# An antibody Fv against a Sphingomonas nuclear transport factor 2 family protein

Target sequence: MRGNMSHAGMFEQYMAAFNAGDADRYARFYAPQIRFRNGASTELVGPAAIVDYYRSFAGRMSRVIEVRAVAWGERAFAAALASRFTVLADKVPFGGGMLGAGDRVHLESMALYELDGAQFARIEATTLTRRIERREETSQ

Starting Fv: VH: EVQLVESGGDLVKPGGSLKLSCAASRFTFSTYAMSWVRQTPDKRLEWVATIYQDESNTYYPDSVKGRFTISRDNAKNTLYLQMSSLRSEDTAMYYCARQRQMVMDYWGQGTSVTVSS VL: DVVMTQTPLSLPVSLGDQASISCRSSQSYVDEFGFSMLHWYLQKPGQSPKVLMYKVNERASGVSDRFSGSGSGTDFTLKISRVEAEDLGVYFCSQAYNGRTTFGAGTKLELK

Modelled complex:
Amino acid sequence: MRGNMSHAGMFEQYMAAFNAGDADRYARFYAPQIRFRNGASTELVGPAAIVDYYRSFAGRMSRVIEVRAVAWGERAFAAALASRFTVLADKVPFGGGMLGAGDRVHLESMALYELDGAQFARIEATTLTRRIERREETSQ
Amino acid sequence: EVQLVESGGDLVKPGGSLKLSCAASRFTFSTYAMSWVRQTPDKRLEWVATIYQDESNTYYPDSVKGRFTISRDNAKNTLYLQMSSLRSEDTAMYYCARQRQMVMDYWGQGTSVTVSS
Amino acid sequence: DVVMTQTPLSLPVSLGDQASISCRSSQSYVDEFGFSMLHWYLQKPGQSPKVLMYKVNERASGVSDRFSGSGSGTDFTLKISRVEAEDLGVYFCSQAYNGRTTFGAGTKLELK
């Protein structure tokens, strides 16, 4: 019970820092040799690589993650996540297409977080669904 | 601009060994994953090895697994490839490459390895 | 094991032509956005490869907007709207997955 409560507080703080775009704060939750995999093709090691990955979107997209459900374990937990990206610039390349300012990308994903003390040693996530919402659909 | 300079290529007989080096500069070497890629005489590219910032986290294709060892010295900004049990099919130009977000965004000029009897 | 198939292997052109190069993968790999980790490299004569295009359609720094990429799933295309002499060389597609990279056999873009 106590381990789960401690992990819940940590995860809330991590998500708050992540959603605020505060890399100095959210990166402190990463172990020095954290392994990060998001989808089969994205594999990153270490806090700097993860921060660089998310900063590569800075100025073009913002991201907010909503935690929908969590399954707590002692040394790991899994979360169901809903992510909303808001496109901030025009002519943003997007997987064979192009996005413009005001477009949104909605992801539903599952993520496993493995712990080493109060830090994440591994994060592994996969996207279940993706939906693109164009600005004209939004403003109507 | 990122700079990668390979060295140590040579003519070697089958069954021999060779150690390649790649000197890295003009970027923070210790924060990037690094790879070796070879170009065979038919001009095909083949990924050979990747090492992450964690020096023990390494990946190899089956074609070289058990014969090649990638390593790095972050204090010296140097990447290595130790090759053993060399075969004629290992003849290639060997490139050092930096990985960023699973892309090989900078490549060296290569060092030539010839395995011939 | 992933197999990357490029067609054509040789593409003779005249300067000013449009050019189109196909890449097909045996398996689909995507990042968290659903972007295929499908990249393009150009090796000009006498040079080492250089990254040309990231994640299907994101041009690398300094790459002309004459280059465009498209595709999804397992089928991808690189297009050049007007071929210039500086575009000649060998084009390689690749897919990155699980710490590994697989390259296509290359397409040689050359003058007729």

The site on the target, a nuclear transport factor 2 family protein from Sphingomonas, included strands and a loop from Gln33 to Val45, a helix bearing Asp52, Tyr53 and Ser56, and a hydrophobic cluster of Phe57, Phe85 and Phe94. All structures and binding changes were computed, and none was checked by experiment.

Antibody residues carry the prefix H: (heavy) or L: (light) and are numbered sequentially along each chain; target residues have no prefix. Each variant was built on and compared with the template, the best design so far.

## 1. H:Asn57Val and L:Asp31Tyr

H:Asn57 grazed Arg35 and Val45, while L:Asp31 brushed Asn38, Ser41, Thr42 and Tyr53. Predicted binding was essentially unchanged, and the template was kept. The valine met Val45 and the tyrosine met Thr42 and Tyr53, but the pose shifted and H:Tyr52 left Glu43 and Val45. Gains and losses probably cancelled.

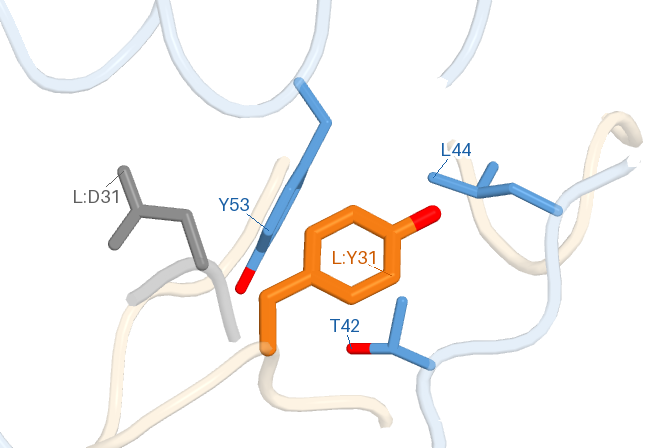
L:Asp31Tyr near Thr42, Leu44 and Tyr53, with the old binder overlaid on the new pose (old side chain gray, new orange, target blue). Throughout, dashed lines are the polar contacts of just the one model drawn; some don't hold up in repeat predictions, and the text doesn't count them.

## 2. H:Gln101Lys

H:Gln101 lay against Tyr53 and hydrogen-bonded to Ser56. Lysine was predicted to destabilize the complex severely. No reliable pose emerged, perhaps because lysine adds a charge and cannot both donate and accept hydrogen bonds as an amide does.

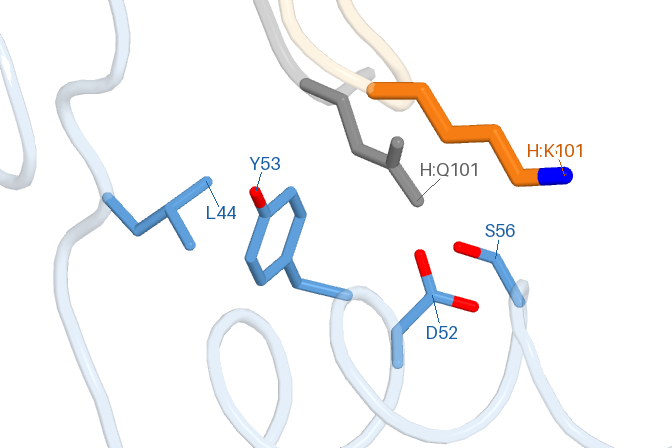
H:Gln101Lys on the template's pose, near Asp52, Tyr53 and Ser56.

## 3. L:Val56Tyr and L:Asn98Arg

L:Val56 rested on Gly95 and Gly96, and L:Asn98 shared a backbone hydrogen bond with Ala40. The pair was predicted to improve binding and entered the template.

The tyrosine hydrogen-bonded to the backbone of both glycines. The arginine bonded to the backbone of Gly39, Ala40 and Ser41 and lay along Glu43 and Arg37, despite the latter's like charge. Backbone recognition may have outweighed that repulsion, though neither swap was tested alone.

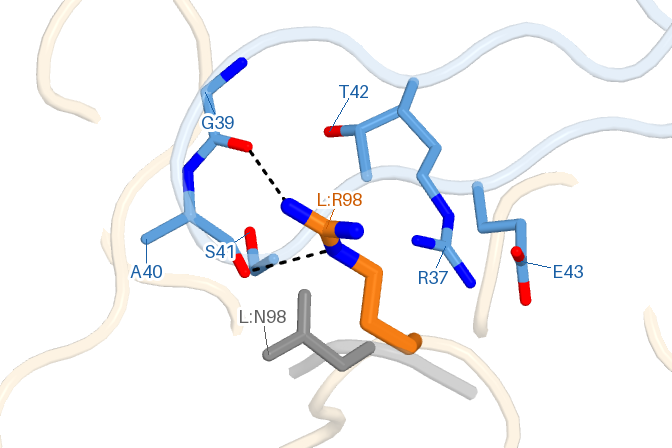
L:Asn98Arg beside Arg37 and the Gly39 to Glu43 segment.

## 4. H:Met102Leu and L:Gly99Ile

H:Met102 packed against Glu43, which L:Gly99 scarcely reached. These swaps were predicted to impair binding. Leucine contacted Thr42 instead, isoleucine gained little, and a shift in pose separated H:Tyr52 from Glu43. Branched side chains may fit poorly beside this strand.

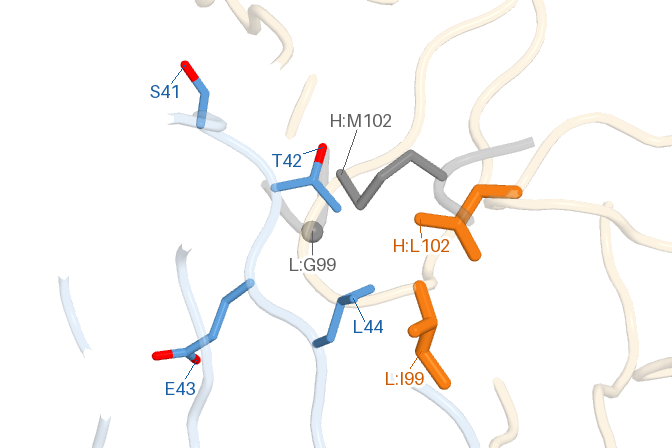
H:Met102Leu and L:Gly99Ile beside Ser41 to Leu44.

## 5. H:Gln101Tyr and L:Phe35Asn

In this template, H:Gln101 hydrogen-bonded to Asp52 and touched Tyr53, while L:Phe35 covered Pro93, Phe94 and Gly95. A large destabilization was predicted.

Tyrosine kept the Asp52 bonds and asparagine added bonds to the target backbone, although the H:Tyr59–Arg37 and L:Tyr56–Gly96 bonds disappeared. The local contacts hardly explain so large a loss; crowding at the helix or the cost of burying a polar amide may have contributed.

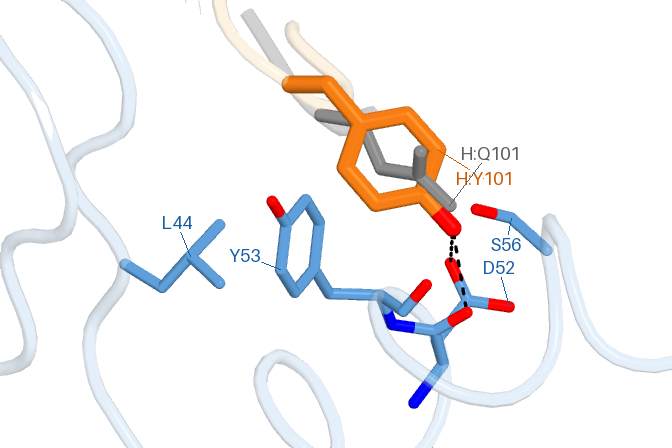
H:Gln101Tyr near Asp52, Tyr53 and Ser56.

## 6. H:Asp54Ile

H:Asp54 sat against Gln33. Isoleucine was predicted to impair binding greatly, and the Fv could not be placed reliably. So modest a contact does not account for this; aspartate may help shape the second heavy-chain binding loop.

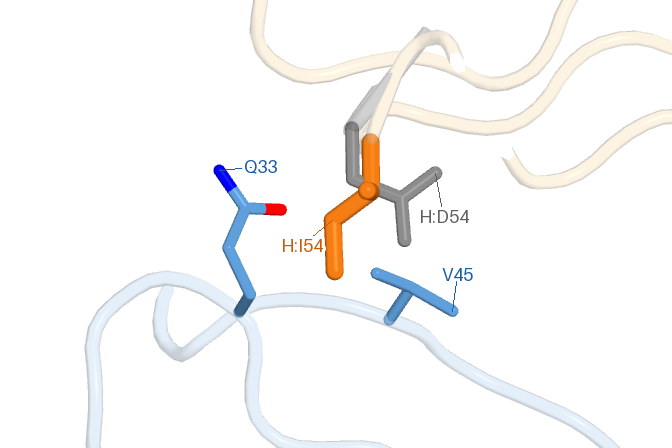
H:Asp54Ile on the template's pose, near Gln33 and Val45.

## 7. H:Arg100Thr and L:Arg98Asn

H:Arg100 formed a salt bridge with Asp52, and L:Arg98 held the Gly39 to Ser41 loop. Replacing both was predicted to destabilize the complex sharply, leaving no dependable pose. Since the starting Fv had docked with L:Asn98, removal of the salt bridge probably contributed.

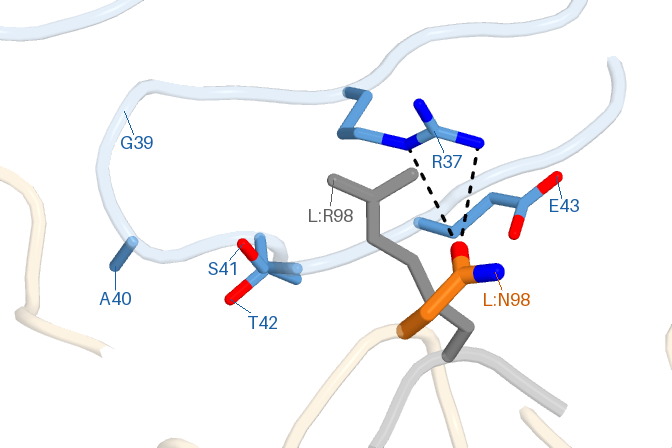
L:Arg98Asn beside Arg37, Gly39, Ala40 and Ser41.

## 8. H:Asp54Ser

This swap put a small polar residue in place of the aspartate touching Gln33. Predicted binding was badly impaired, with no credible pose. As neither serine nor isoleucine could substitute, the carboxylate itself may matter.

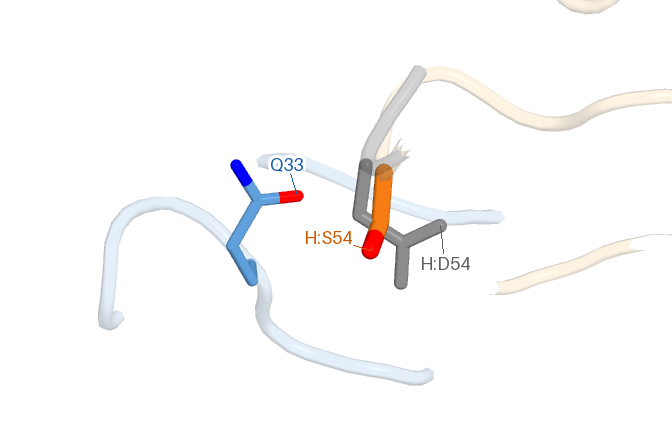
H:Asp54Ser on the template's pose, near Gln33.

## 9. H:Arg100Asn and L:Asn57Val

H:Arg100 paired with Asp52, and L:Asn57 leaned on Pro93. The variant was predicted to destabilize the complex strongly. Valine settled on Gly95 and Gly96, but H:Asn100 found no lasting partner and H:Gln101 lost a bond to Asp52. Both variants lacking H:Arg100 fared poorly, suggesting a need for its charge, although each carried another swap.

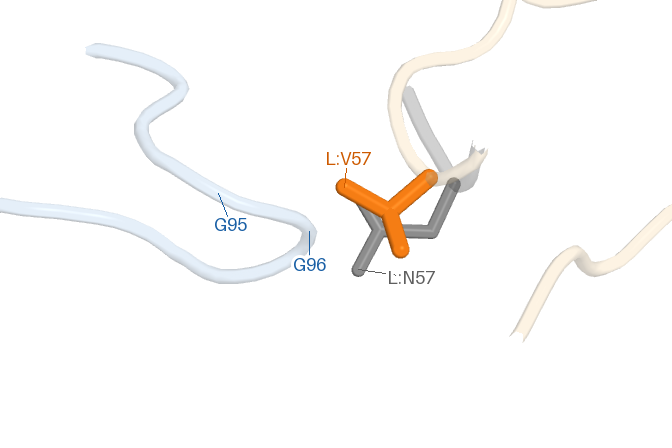
L:Asn57Val near Gly95 and Gly96, with the old binder overlaid on the new pose.

## 10. H:Tyr52Gly

H:Tyr52 lay across Glu43 and Val45 and hydrogen-bonded to the glutamate. Glycine was predicted to impair binding severely, and no trustworthy pose remained. It offers neither ring nor hydroxyl, and probably also loosened the loop.

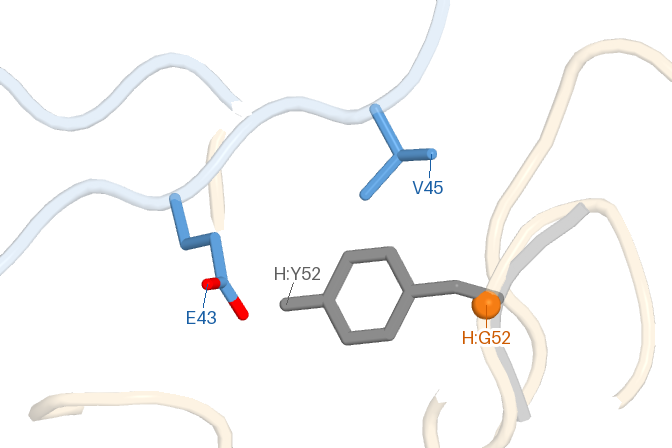
H:Tyr52Gly beside Glu43 and Val45.

## 11. L:Phe33Leu and L:Ala96Tyr

L:Phe33 nestled among Phe57, Phe85, Phe94 and Leu107, while L:Ala96 just reached Ser41. Together the swaps were predicted to destabilize the complex greatly.

Leucine traded Phe94 and Leu107 for Met61 and Val105. Tyrosine pressed on Ser41, which lost a hydrogen bond to L:Val30. Poorer aromatic packing, crowding at Ser41, or both could be responsible.

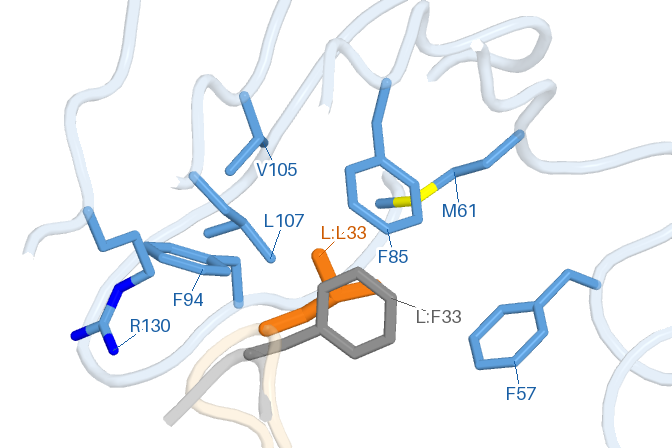
L:Phe33Leu among Phe57, Met61, Phe85, Phe94, Val105 and Leu107.

## 12. L:Phe35Leu

L:Phe35 spanned Pro93, Phe94 and Gly95. Leucine was predicted to stabilize the complex and was carried forward. It kept Pro93 and Phe94, while nearby L:Phe33 reached Met61 and exchanged its backbone bond to Arg130 for one to Gly95.

A smaller side chain may have let the loop settle. Variant 5 showed the same rearrangement with asparagine, so its poor outcome probably reflected that residue's polarity or the accompanying H:Gln101Tyr.

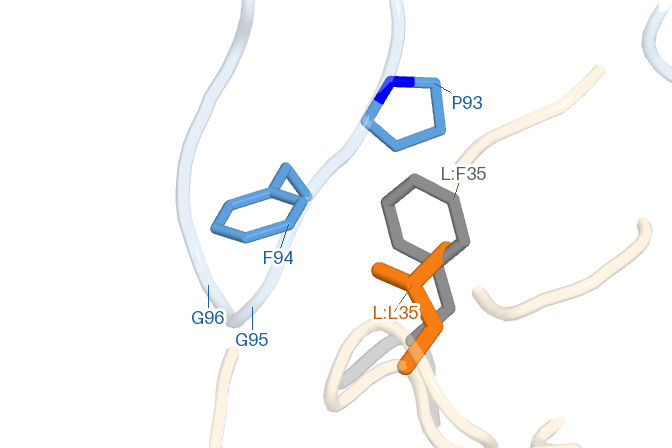
L:Phe35Leu beside Pro93 to Gly96.

## 13. L:Phe33Tyr

L:Phe33 now contacted Phe57, Met61, Phe85, Phe94 and Leu107. Adding a hydroxyl was predicted to impair binding. The ring retained Phe57 and Phe85 but left the others for Tyr53, Tyr54 and Arg63, probably because the hydrophobic cluster accommodates a polar group poorly.

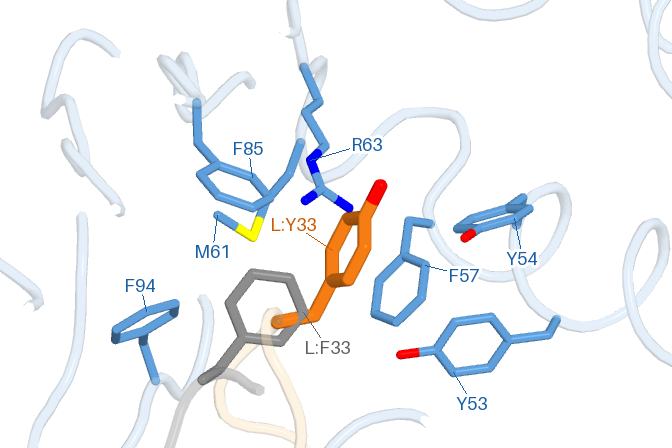
L:Phe33Tyr among Tyr53, Tyr54, Phe57, Arg63, Phe85 and Phe94.

## 14. H:Asp54Ser

The swap from variant 8 recurred on the template carrying L:Leu35, where H:Asp54 still touched Gln33. Again a large destabilization was predicted, without a reliable pose. The apparent need for aspartate had survived the light-chain change.

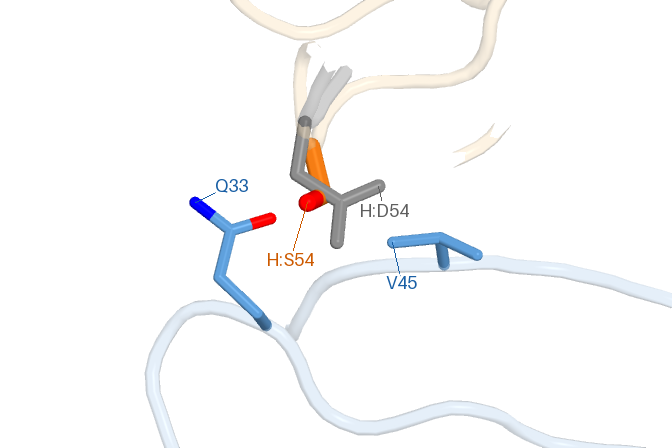
H:Asp54Ser on the template's pose, near Gln33 and Val45.

## 15. H:Tyr59Ser and L:Val30Thr

H:Tyr59 hydrogen-bonded to Arg37 and Glu43, and the L:Val30 backbone bonded to Ala40 and Ser41. Binding was predicted to be heavily impaired. Serine made no stable contact, threonine held only Ser41, and the pose shifted, parting H:Tyr52 from Glu43. Serine was probably too short to replace tyrosine, though its effect was not isolated.

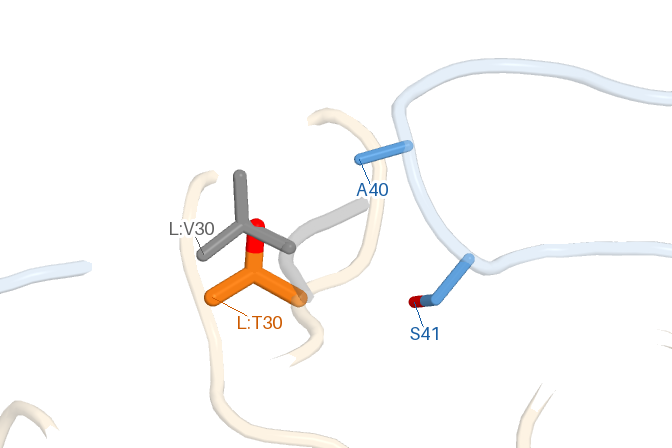
L:Val30Thr beside Ala40 and Ser41.

## 16. H:Thr31Asp and H:Asn57Ile

H:Thr31 rested on Ala48, and H:Asn57 hydrogen-bonded to Arg35. This variant was predicted to improve binding and became the template.

Aspartate only skimmed Ala48, whereas isoleucine packed against Arg35, which gained a bond to H:Tyr59. Isoleucine may have positioned the arginine, but the credit cannot be divided, and the similar valine in variant 1 brought no net gain alongside a different swap.

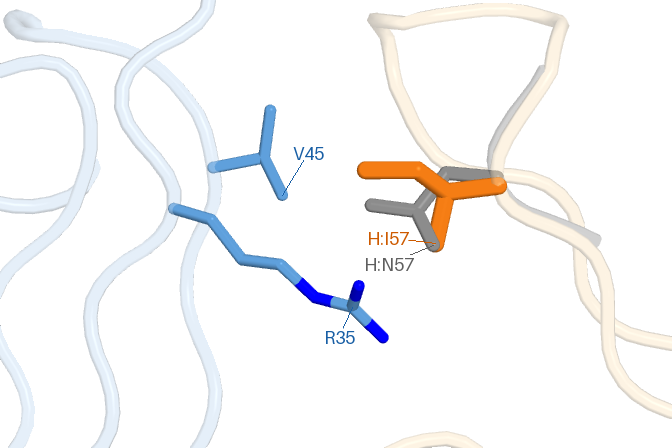
H:Asn57Ile near Arg35 and Val45.

## 17. H:Gln101Glu

H:Gln101 hydrogen-bonded to Asp52 and Ser56 and lay against Tyr53. Glutamate was predicted to destabilize the complex severely, and no convincing pose was found. Though similar in shape, it lacks the amide's hydrogen-bond donor and would probably repel Asp52.

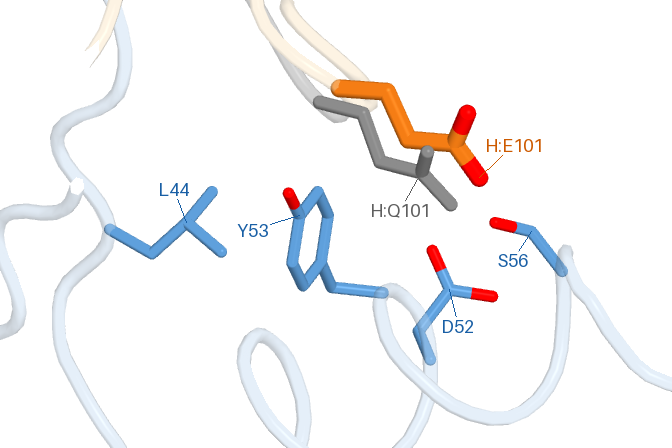
H:Gln101Glu on the template's pose, near Asp52, Tyr53 and Ser56.

## The resulting design and the target's preferences

Variant 16 was the best overall, with predicted binding far better than at the start. It combined H:Thr31Asp, H:Asn57Ile, L:Phe35Leu, L:Val56Tyr and L:Asn98Arg.

Final Fv: VH: EVQLVESGGDLVKPGGSLKLSCAASRFTFSDYAMSWVRQTPDKRLEWVATIYQDESITYYPDSVKGRFTISRDNAKNTLYLQMSSLRSEDTAMYYCARQRQMVMDYWGQGTSVTVSS VL: DVVMTQTPLSLPVSLGDQASISCRSSQSYVDEFGLSMLHWYLQKPGQSPKVLMYKYNERASGVSDRFSGSGSGTDFTLKISRVEAEDLGVYFCSQAYRGRTTFGAGTKLELK

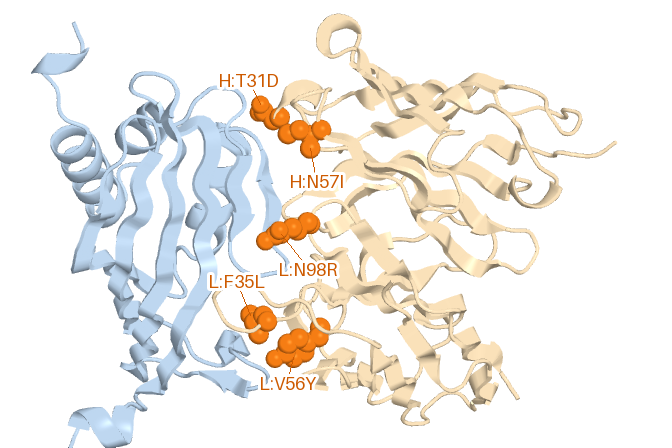
The final complex, with the target pale blue, the Fv pale orange and side chains differing from the start as orange spheres.

Along the target's strands, the predictions favor tyrosine at H:52 and probably H:59, each offering a ring and a hydroxyl to Glu43, together with aspartate at H:54. At the helix, they favor the neutral amide of H:Gln101 and probably the positive charge of H:Arg100 opposite Asp52. The hydrophobic cluster is best matched by phenylalanine at L:33, supported by the smaller leucine at L:35. L:Arg98 on the Gly39 to Ser41 loop and H:Ile57 against Arg35 are also favored, on evidence from paired swaps only.

The predictions argue against either charge at H:101, a hydroxyl on the L:33 ring, replacing H:Asp54, and shortening the heavy-chain tyrosines or H:Arg100. New contacts brought no predicted gain when H:Tyr52 lost its hold on Glu43.